# Tuning a minibinder against a bacterial GRAM domain-containing protein

A phenylalanine on a loop of the target offers its aromatic ring to the helices of a 77-residue minibinder. The target is a bacterial GRAM domain-containing protein, and the site runs from that loop across several strands to a pair of lysines on a helix.

Target sequence: MAKFQLSPGETLIGSGMMSIYLKQGLSKKPFQGNIYITNQRACFKISMMPGALDMDLPLEDIRGFSVSGVAIFTQVTIHSRTGENYSFTGFPAKKLQGWLMQLGVQKL

Starting binder sequence: MSKKTERFIDFLAEMYEEEPEEVVEAFKDYSEKDFDDLVDEFERRRKEEGESEEFLMAMNKAVSEVALKYFEKEANN

Folding the sequences together gives this model.
């Protein structure tokens, strides 16, 4: 299992187990993995899948985040400045919002 | 409420850092079958696999799959 590697000067703000929703044909499907919010970027890696990060967004590339749903069914969507949208749900959904706000990311 | 259901509600409340009452309320618009299936999966995995990282990943996935049914429903309304 690959561990998340921090860059020089990078500190981890928070991380946790979440699902990312990815389009599979005409519908979306959840993929389990870990989100990592640092003082420099927002990252996600799908578990048990080799290769690069599935999301790697420097803070300067993040337009904001939006929230839908309630309680345990909260969905947090991170919006990139180039139009990509990354939707997450999972155990730390409430904390994720806090981590993003701590870094000054706009709630849309 | 049954003991296995109570354990499931308490598990979700702990993992998502919500009050048990809010967990129950969150399921009000979900089918009883979806809820009962999650309870049964939780109990089966808890008894057979224990509370491991794999158990947590499986439960997070199961809840996310149920949630998606209702997210797609809301998006189409």
């Amino acid at each position: 299992m690959a561990k998340f590697q921090l860059s020089p000067g990078e500190t981890l703000i928070g991380s946790g187990m979440m699902s990312i929703y990815l389009k599979q044909g005409l519908s979306k499907k959840p993929f389990q993995g870990n989100i990592y919010i640092t003082n420099q970027r927002a990252c996600f890696k799908i578990s048990m899948m080799p290769g690069a990060l599935d999301m790697d967004l420097p803070l300067e590339d993040i337009r904001g985040f939006s929230v839908s749903g309630v309680a345990i069914f909260t969905q947090v969507t991170i919006h990139s400045r180039t139009g990509e949208n990354y939707s997450f749900t999972g155990f730390p959904a409430k904390k994720l919002q806090g981590w993003l706000m701590q870094l000054g990311v706009q709630k849309l | 409420m049954s003991k296995k259901t109570e354990r499931f509600i308490d598990f979700l409340a702990e993992m998502y850092e919500e009050e048990p009452e809010e967990v129950v309320e969150a399921f009000k618009d979900y089918s009883e079958k979806d809820f009962d299936d999650l309870v049964d999966e939780f109990e089966r995995r808890r008894k057979e696999e224990g509370e491991s990282e794999e158990f947590l990943m499986a439960m997070n996935k199961a809840v996310s799959e149920v949630a998606l049914k209702y997210f797609e429903k809301e998006a189409n309304n």

All structures and binding outcomes here are computed predictions, with no experiments behind them.

That phenylalanine is the target's F73. Along with its neighbour I72, it meets binder helix 2, while binder helices 1 and 4 both reach target F91. Helix 4 also crosses the target's strands at M17, S19, Y21, P30 and Q32, and the binder loop after helix 1 meets target K94 and K95. Each trial makes one substitution in the binder, starting from the best design so far.

## Trial 1: K61Q

Binder K61, on helix 4, only grazes target S19 and Q32. In the prediction, K61Q appears to improve binding, and it is carried forward.

The glutamine lightly brushes the same residues and target P30. Elsewhere, binder E18 gains a salt bridge with target K94, and the backbone of binder M57 gains a hydrogen bond to target Q32. Removing a positive charge may help against a site already rich in lysines.

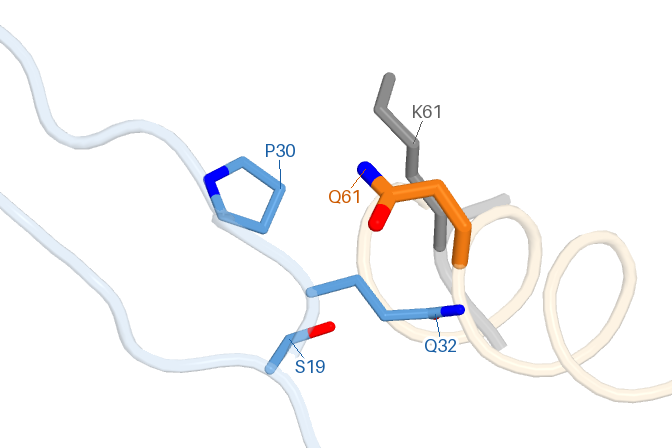
K61Q beside target S19, P30 and Q32, with the old side chain in gray, the new one in orange and target residues in blue. Each close-up shows one of several predicted models, with close polar atoms joined by dashes; the description keeps to bonds found in a majority of the models.

## Trial 2: D36N

Binder D36 sits on helix 3 and has no lasting contact with the target. The D36N variant is predicted to engage the target less strongly than the best design so far, so D36 stays.

The asparagine makes no steady contact either, yet binder S64 loses a hydrogen bond to target T89, and binder Y70 comes off target F73. The local contacts do not explain these distant changes.

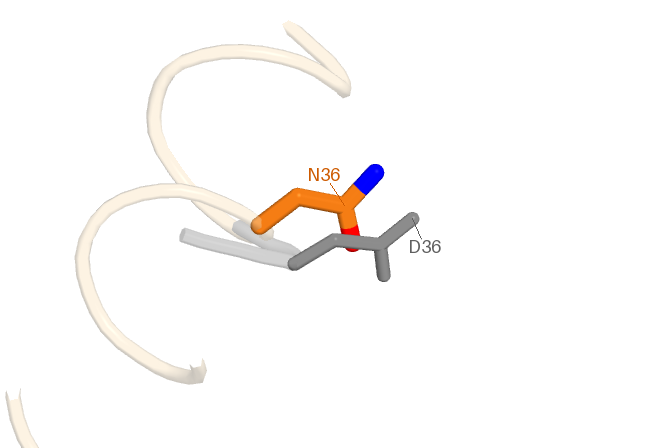
D36N, with no target residue near enough to be drawn.

## Trial 3: M57E

On helix 4, binder M57 rests against target M17, and its backbone hydrogen-bonds to target Q32. The computed call on M57E is better, and it joins K61Q in the best design so far.

The glutamate lies against both target residues, though the backbone bond is gone. Binder E53 now reaches target M17, and binder Q61 bonds to the backbone of target Q32. A long side chain with a polar tip probably suits this boundary between nonpolar and polar neighbours.

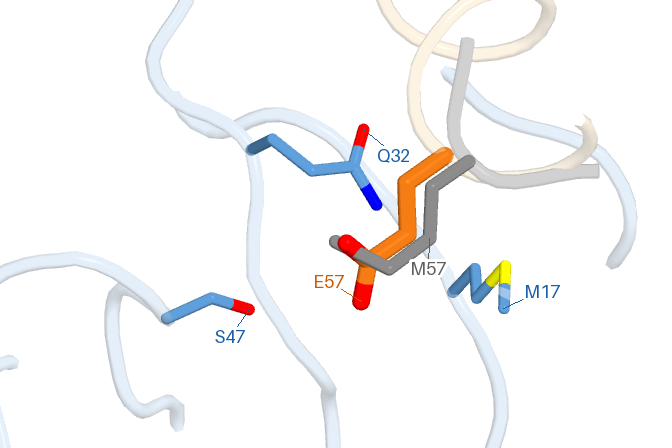
M57E with target M17, Q32 and S47.

## Trial 4: E17Y

Binder E17, in the loop after helix 1, forms a salt bridge with target K95 and a backbone hydrogen bond to target K94. For the E17Y variant, the predicted strength of binding shrinks, and the substitution is dropped.

Tyrosine keeps the backbone bond and still touches target K95, but cannot pair with its charge. The salt bridge from binder E18 to target K94 also disappears, as do hydrogen bonds from binder Q61 and S64. The bulky ring may unsettle its surroundings, so the cost need not come from the missing charge.

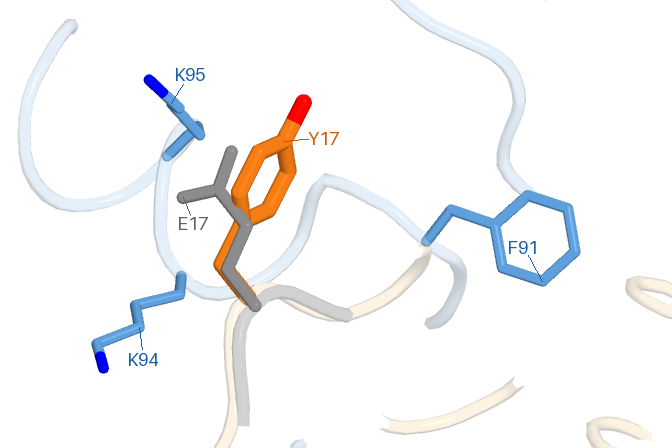
E17Y with target F91, K94 and K95.

## Trial 5: M59Y

Binder M59, on helix 4, makes only glancing contact with target F91. Think of M59Y as a large downgrade to predicted binding; the methionine stays.

The tyrosine finds no steady partner on the target. Binder V63 gains contact with target I72, but binder F11 and L56 both lose target F91. The rigid ring plausibly fits poorly between the binder's helices and displaces the residues that hold that phenylalanine.

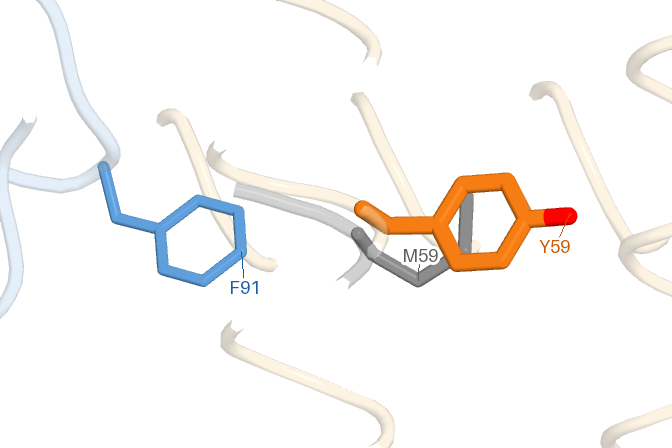
M59Y with target F91.

## Trial 6: F27Y

Binder F27, on helix 2, presses against target I72 and F73. In the model, F27Y appears to impair binding severely, and it is set aside.

The new ring touches the same pair, but binder L56 loses target M17 and F91, and binder E53 also leaves target M17. The only addition is a hydroxyl, which is costly to bury without a hydrogen-bond partner. Making room for it may shift how the binder sits.

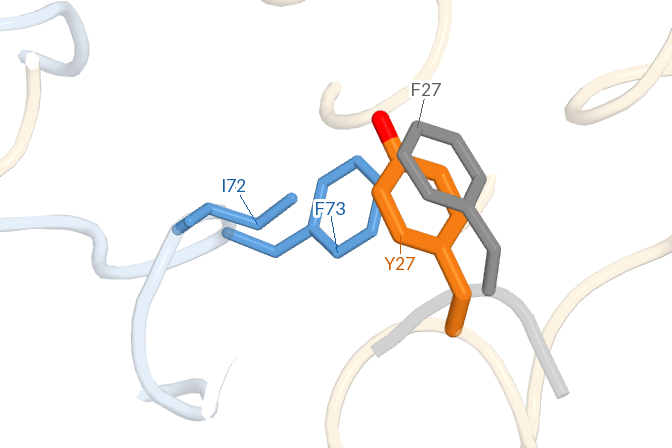
F27Y with target I72 and F73.

## Trial 7: L12I

In the best design so far, binder L12 on helix 1 just brushes target I72. The L12I variant is expected to engage the target far less strongly, so leucine is retained.

Isoleucine actually makes fuller contact with target I72, but binder L56 loses target F91 and binder V63 loses target F73. Isoleucine branches closer to the backbone than leucine, which may disturb helix packing. A closer local contact can accompany a poorer interface overall.

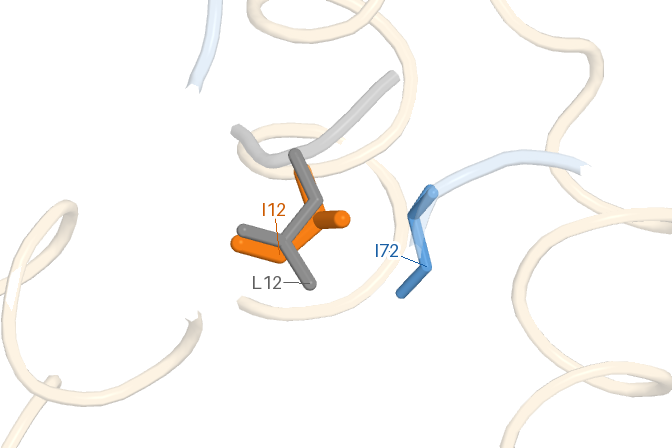
L12I with target I72.

## Trial 8: Q61L

Binder Q61 now lies against target P30 and hydrogen-bonds to the target backbone at P30 and Q32. The computed call on Q61L is far better, and the best design so far now carries E57 and L61.

Leucine gives up those hydrogen bonds and keeps the contact with target P30, with no changes elsewhere. The proline ring probably favors a nonpolar partner. An amide must shed water to form its hydrogen bonds, so they may yield less than burying a leucine does.

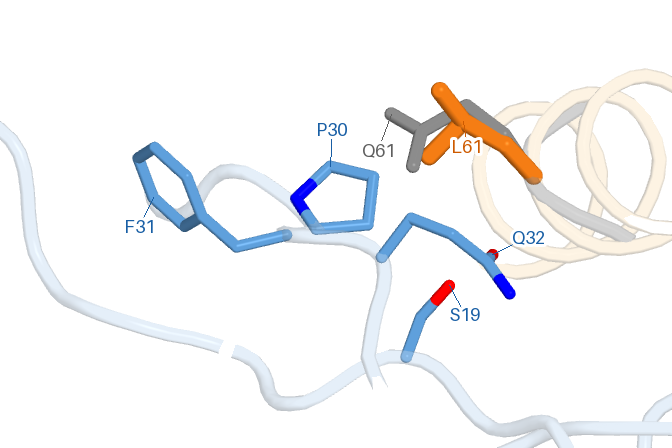
Q61L with target S19, P30, F31 and Q32.

## Trial 9: L61K

Binder L61 covers target P30, and L61K restores the starting residue. For this variant, the modelled strength of binding shrinks sharply, so L61 remains.

Lysine leaves the proline and only skims target Q32, while binder N60 loses its packing against that same glutamine. This supports the inference that the position prefers a nonpolar group to a positive charge.

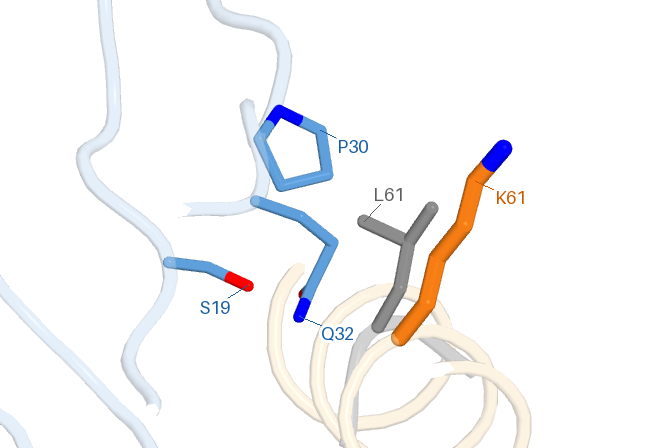
L61K with target S19, P30 and Q32.

## Trial 10: E19P

Binder E19 lies in the loop after helix 1, without a steady target partner. Think of E19P as neutral for predicted binding; it is not adopted.

Proline makes no lasting contact either, and the interface is unchanged. The loop apparently tolerates both a stiffer backbone and the loss of this charge.

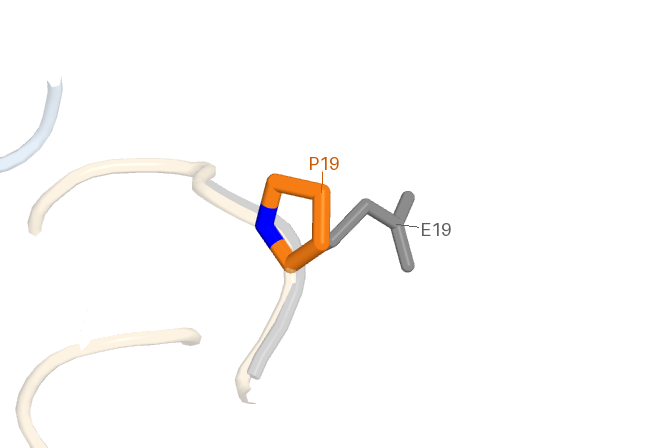
E19P, with no target residue close enough to show.

## Trial 11: V24L

Binder V24, on helix 2, has no persistent contact with the target. V24L appears to have essentially no effect on computed binding, and valine is kept.

Leucine adds no contact and disturbs none. There seems to be room for the extra carbon, but nothing on the target for it to reach.

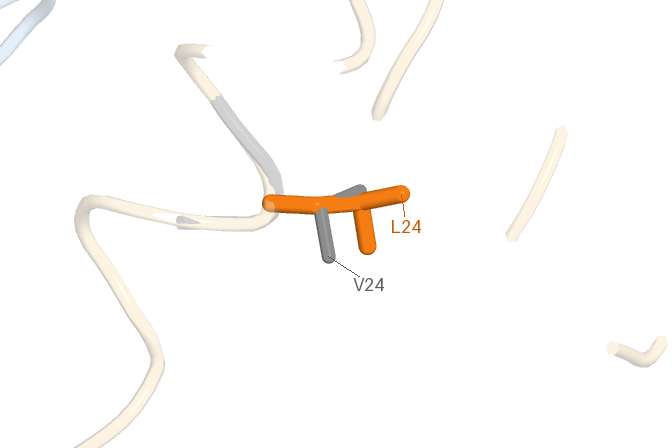
V24L, with no target residue within drawing range.

## Trial 12: S64A

On helix 4, binder S64 hydrogen-bonds to target S19 and T89, touches target P30, and bonds through its backbone to target Y21. The S64A variant is predicted to engage the target less strongly than the best design so far, so serine stays.

Alanine keeps the backbone bond and rests on target Y21 and P30, but the side-chain hydrogen bonds vanish. Binder V66 and Y70 also lose target F73. The small hydroxyl probably earns its place by holding helix 4 in register with the target's strands.

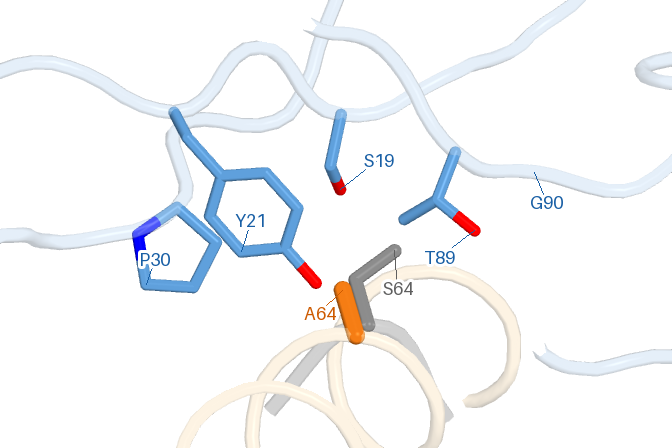
S64A with target S19, Y21, P30, T89 and G90.

## Trial 13: Y16S

Binder Y16, on helix 1, spans target I72, G90 and F91. The computed call on Y16S is far worse, and it is discarded.

Serine only grazes target I72, F91 and K94. Binder E17 loses its backbone bond to target K94, and binder L56 loses target F91. The large ring likely fills the space between two target loops, which serine is too short to bridge.

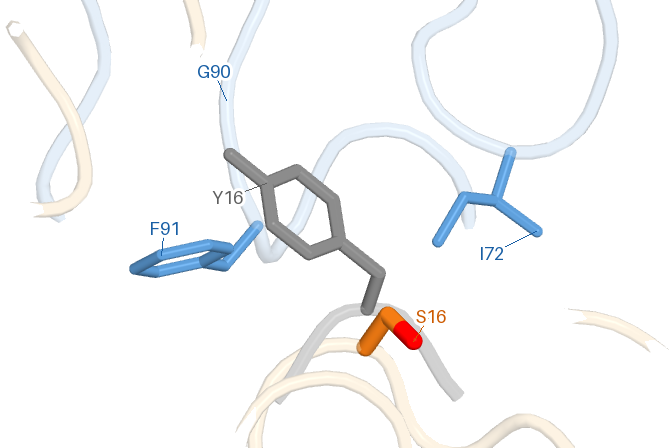
Y16S with target I72, G90 and F91.

## Trial 14: E17D

Binder E17 pairs with target K95 and bonds through its backbone to target K94. For the shorter E17D variant, the predicted strength of binding persists, and E17 is left in place.

Aspartate keeps the backbone bond but loses the salt bridge, while binder L61 gains contact with target Q32. That bridge therefore seems dispensable, suggesting that tyrosine's earlier cost came from its bulk or from losing the loop's negative charge more generally.

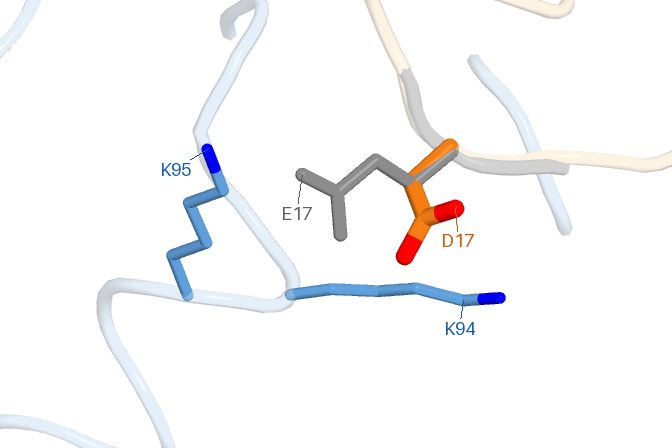
E17D with target K94 and K95.

## Trial 15: L61M

Binder L61 sits on target P30, and methionine is another nonpolar side chain of similar size. Think of L61M as a downgrade to modelled binding; leucine stays.

Methionine touches both target P30 and Q32, so lost contact does not explain the result. Compact, branched leucine may fit the proline more snugly, with less flexibility to give up.

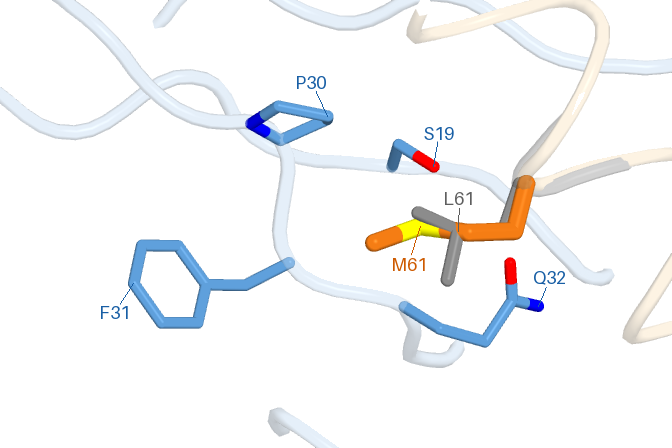
L61M with target S19, P30, F31 and Q32.

## Trial 16: E57Q

Binder E57 lies against target M17 and Q32. E57Q appears to leave predicted binding about the same, so E57 is retained.

Glutamine keeps both contacts, while binder N60 trades its contacts with target Q32 for ones with target M18 and S19. The earlier gain over methionine probably reflects shape and polarity more than negative charge.

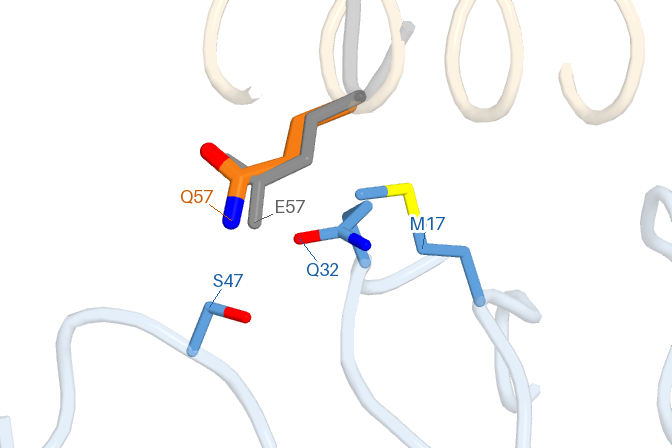
E57Q with target M17, Q32 and S47.

## The resulting design

The best design overall is M57E/K61L relative to the start. It is predicted to bind far better than the starting design, and its interface is modelled with confidence.

Final binder sequence: MSKKTERFIDFLAEMYEEEPEEVVEAFKDYSEKDFDDLVDEFERRRKEEGESEEFLEAMNLAVSEVALKYFEKEANN

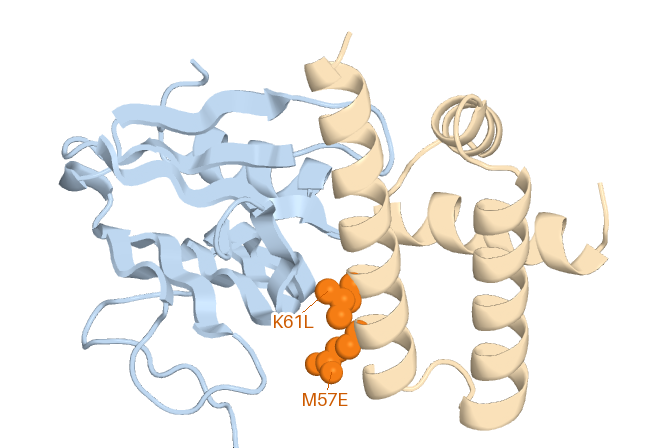
The whole final complex, with the target in pale blue, the binder in pale orange and the side chains changed by M57E/K61L as orange spheres.

## What this target wants from a binder

The predictions favor a closely fitted nonpolar surface around target I72, F73 and F91. On the binder, that means a large aromatic at position 16, phenylalanine at 27, and leucine at 12 and methionine at 59 in support. Binder F11, M15, L56, N60, V63 and A67 also line these target residues, though no trial tests them directly.

Along the target's strands, the predictions favor leucine at binder position 61 over target P30, serine at binder position 64 for target S19 and T89, and glutamate or glutamine at binder position 57 beside target M17 and Q32. Near the target's K94 and K95, either acidic residue serves at binder position 17.

On the binder, they disfavor tyrosine at 17, 27 or 59, isoleucine at 12, serine at 16 and alanine at 64. Lysine, glutamine and methionine all fall short of leucine at 61. Away from the interface, E19P and V24L bring no predicted gain and D36N carries a cost, so a position without target contacts is not automatically free to change.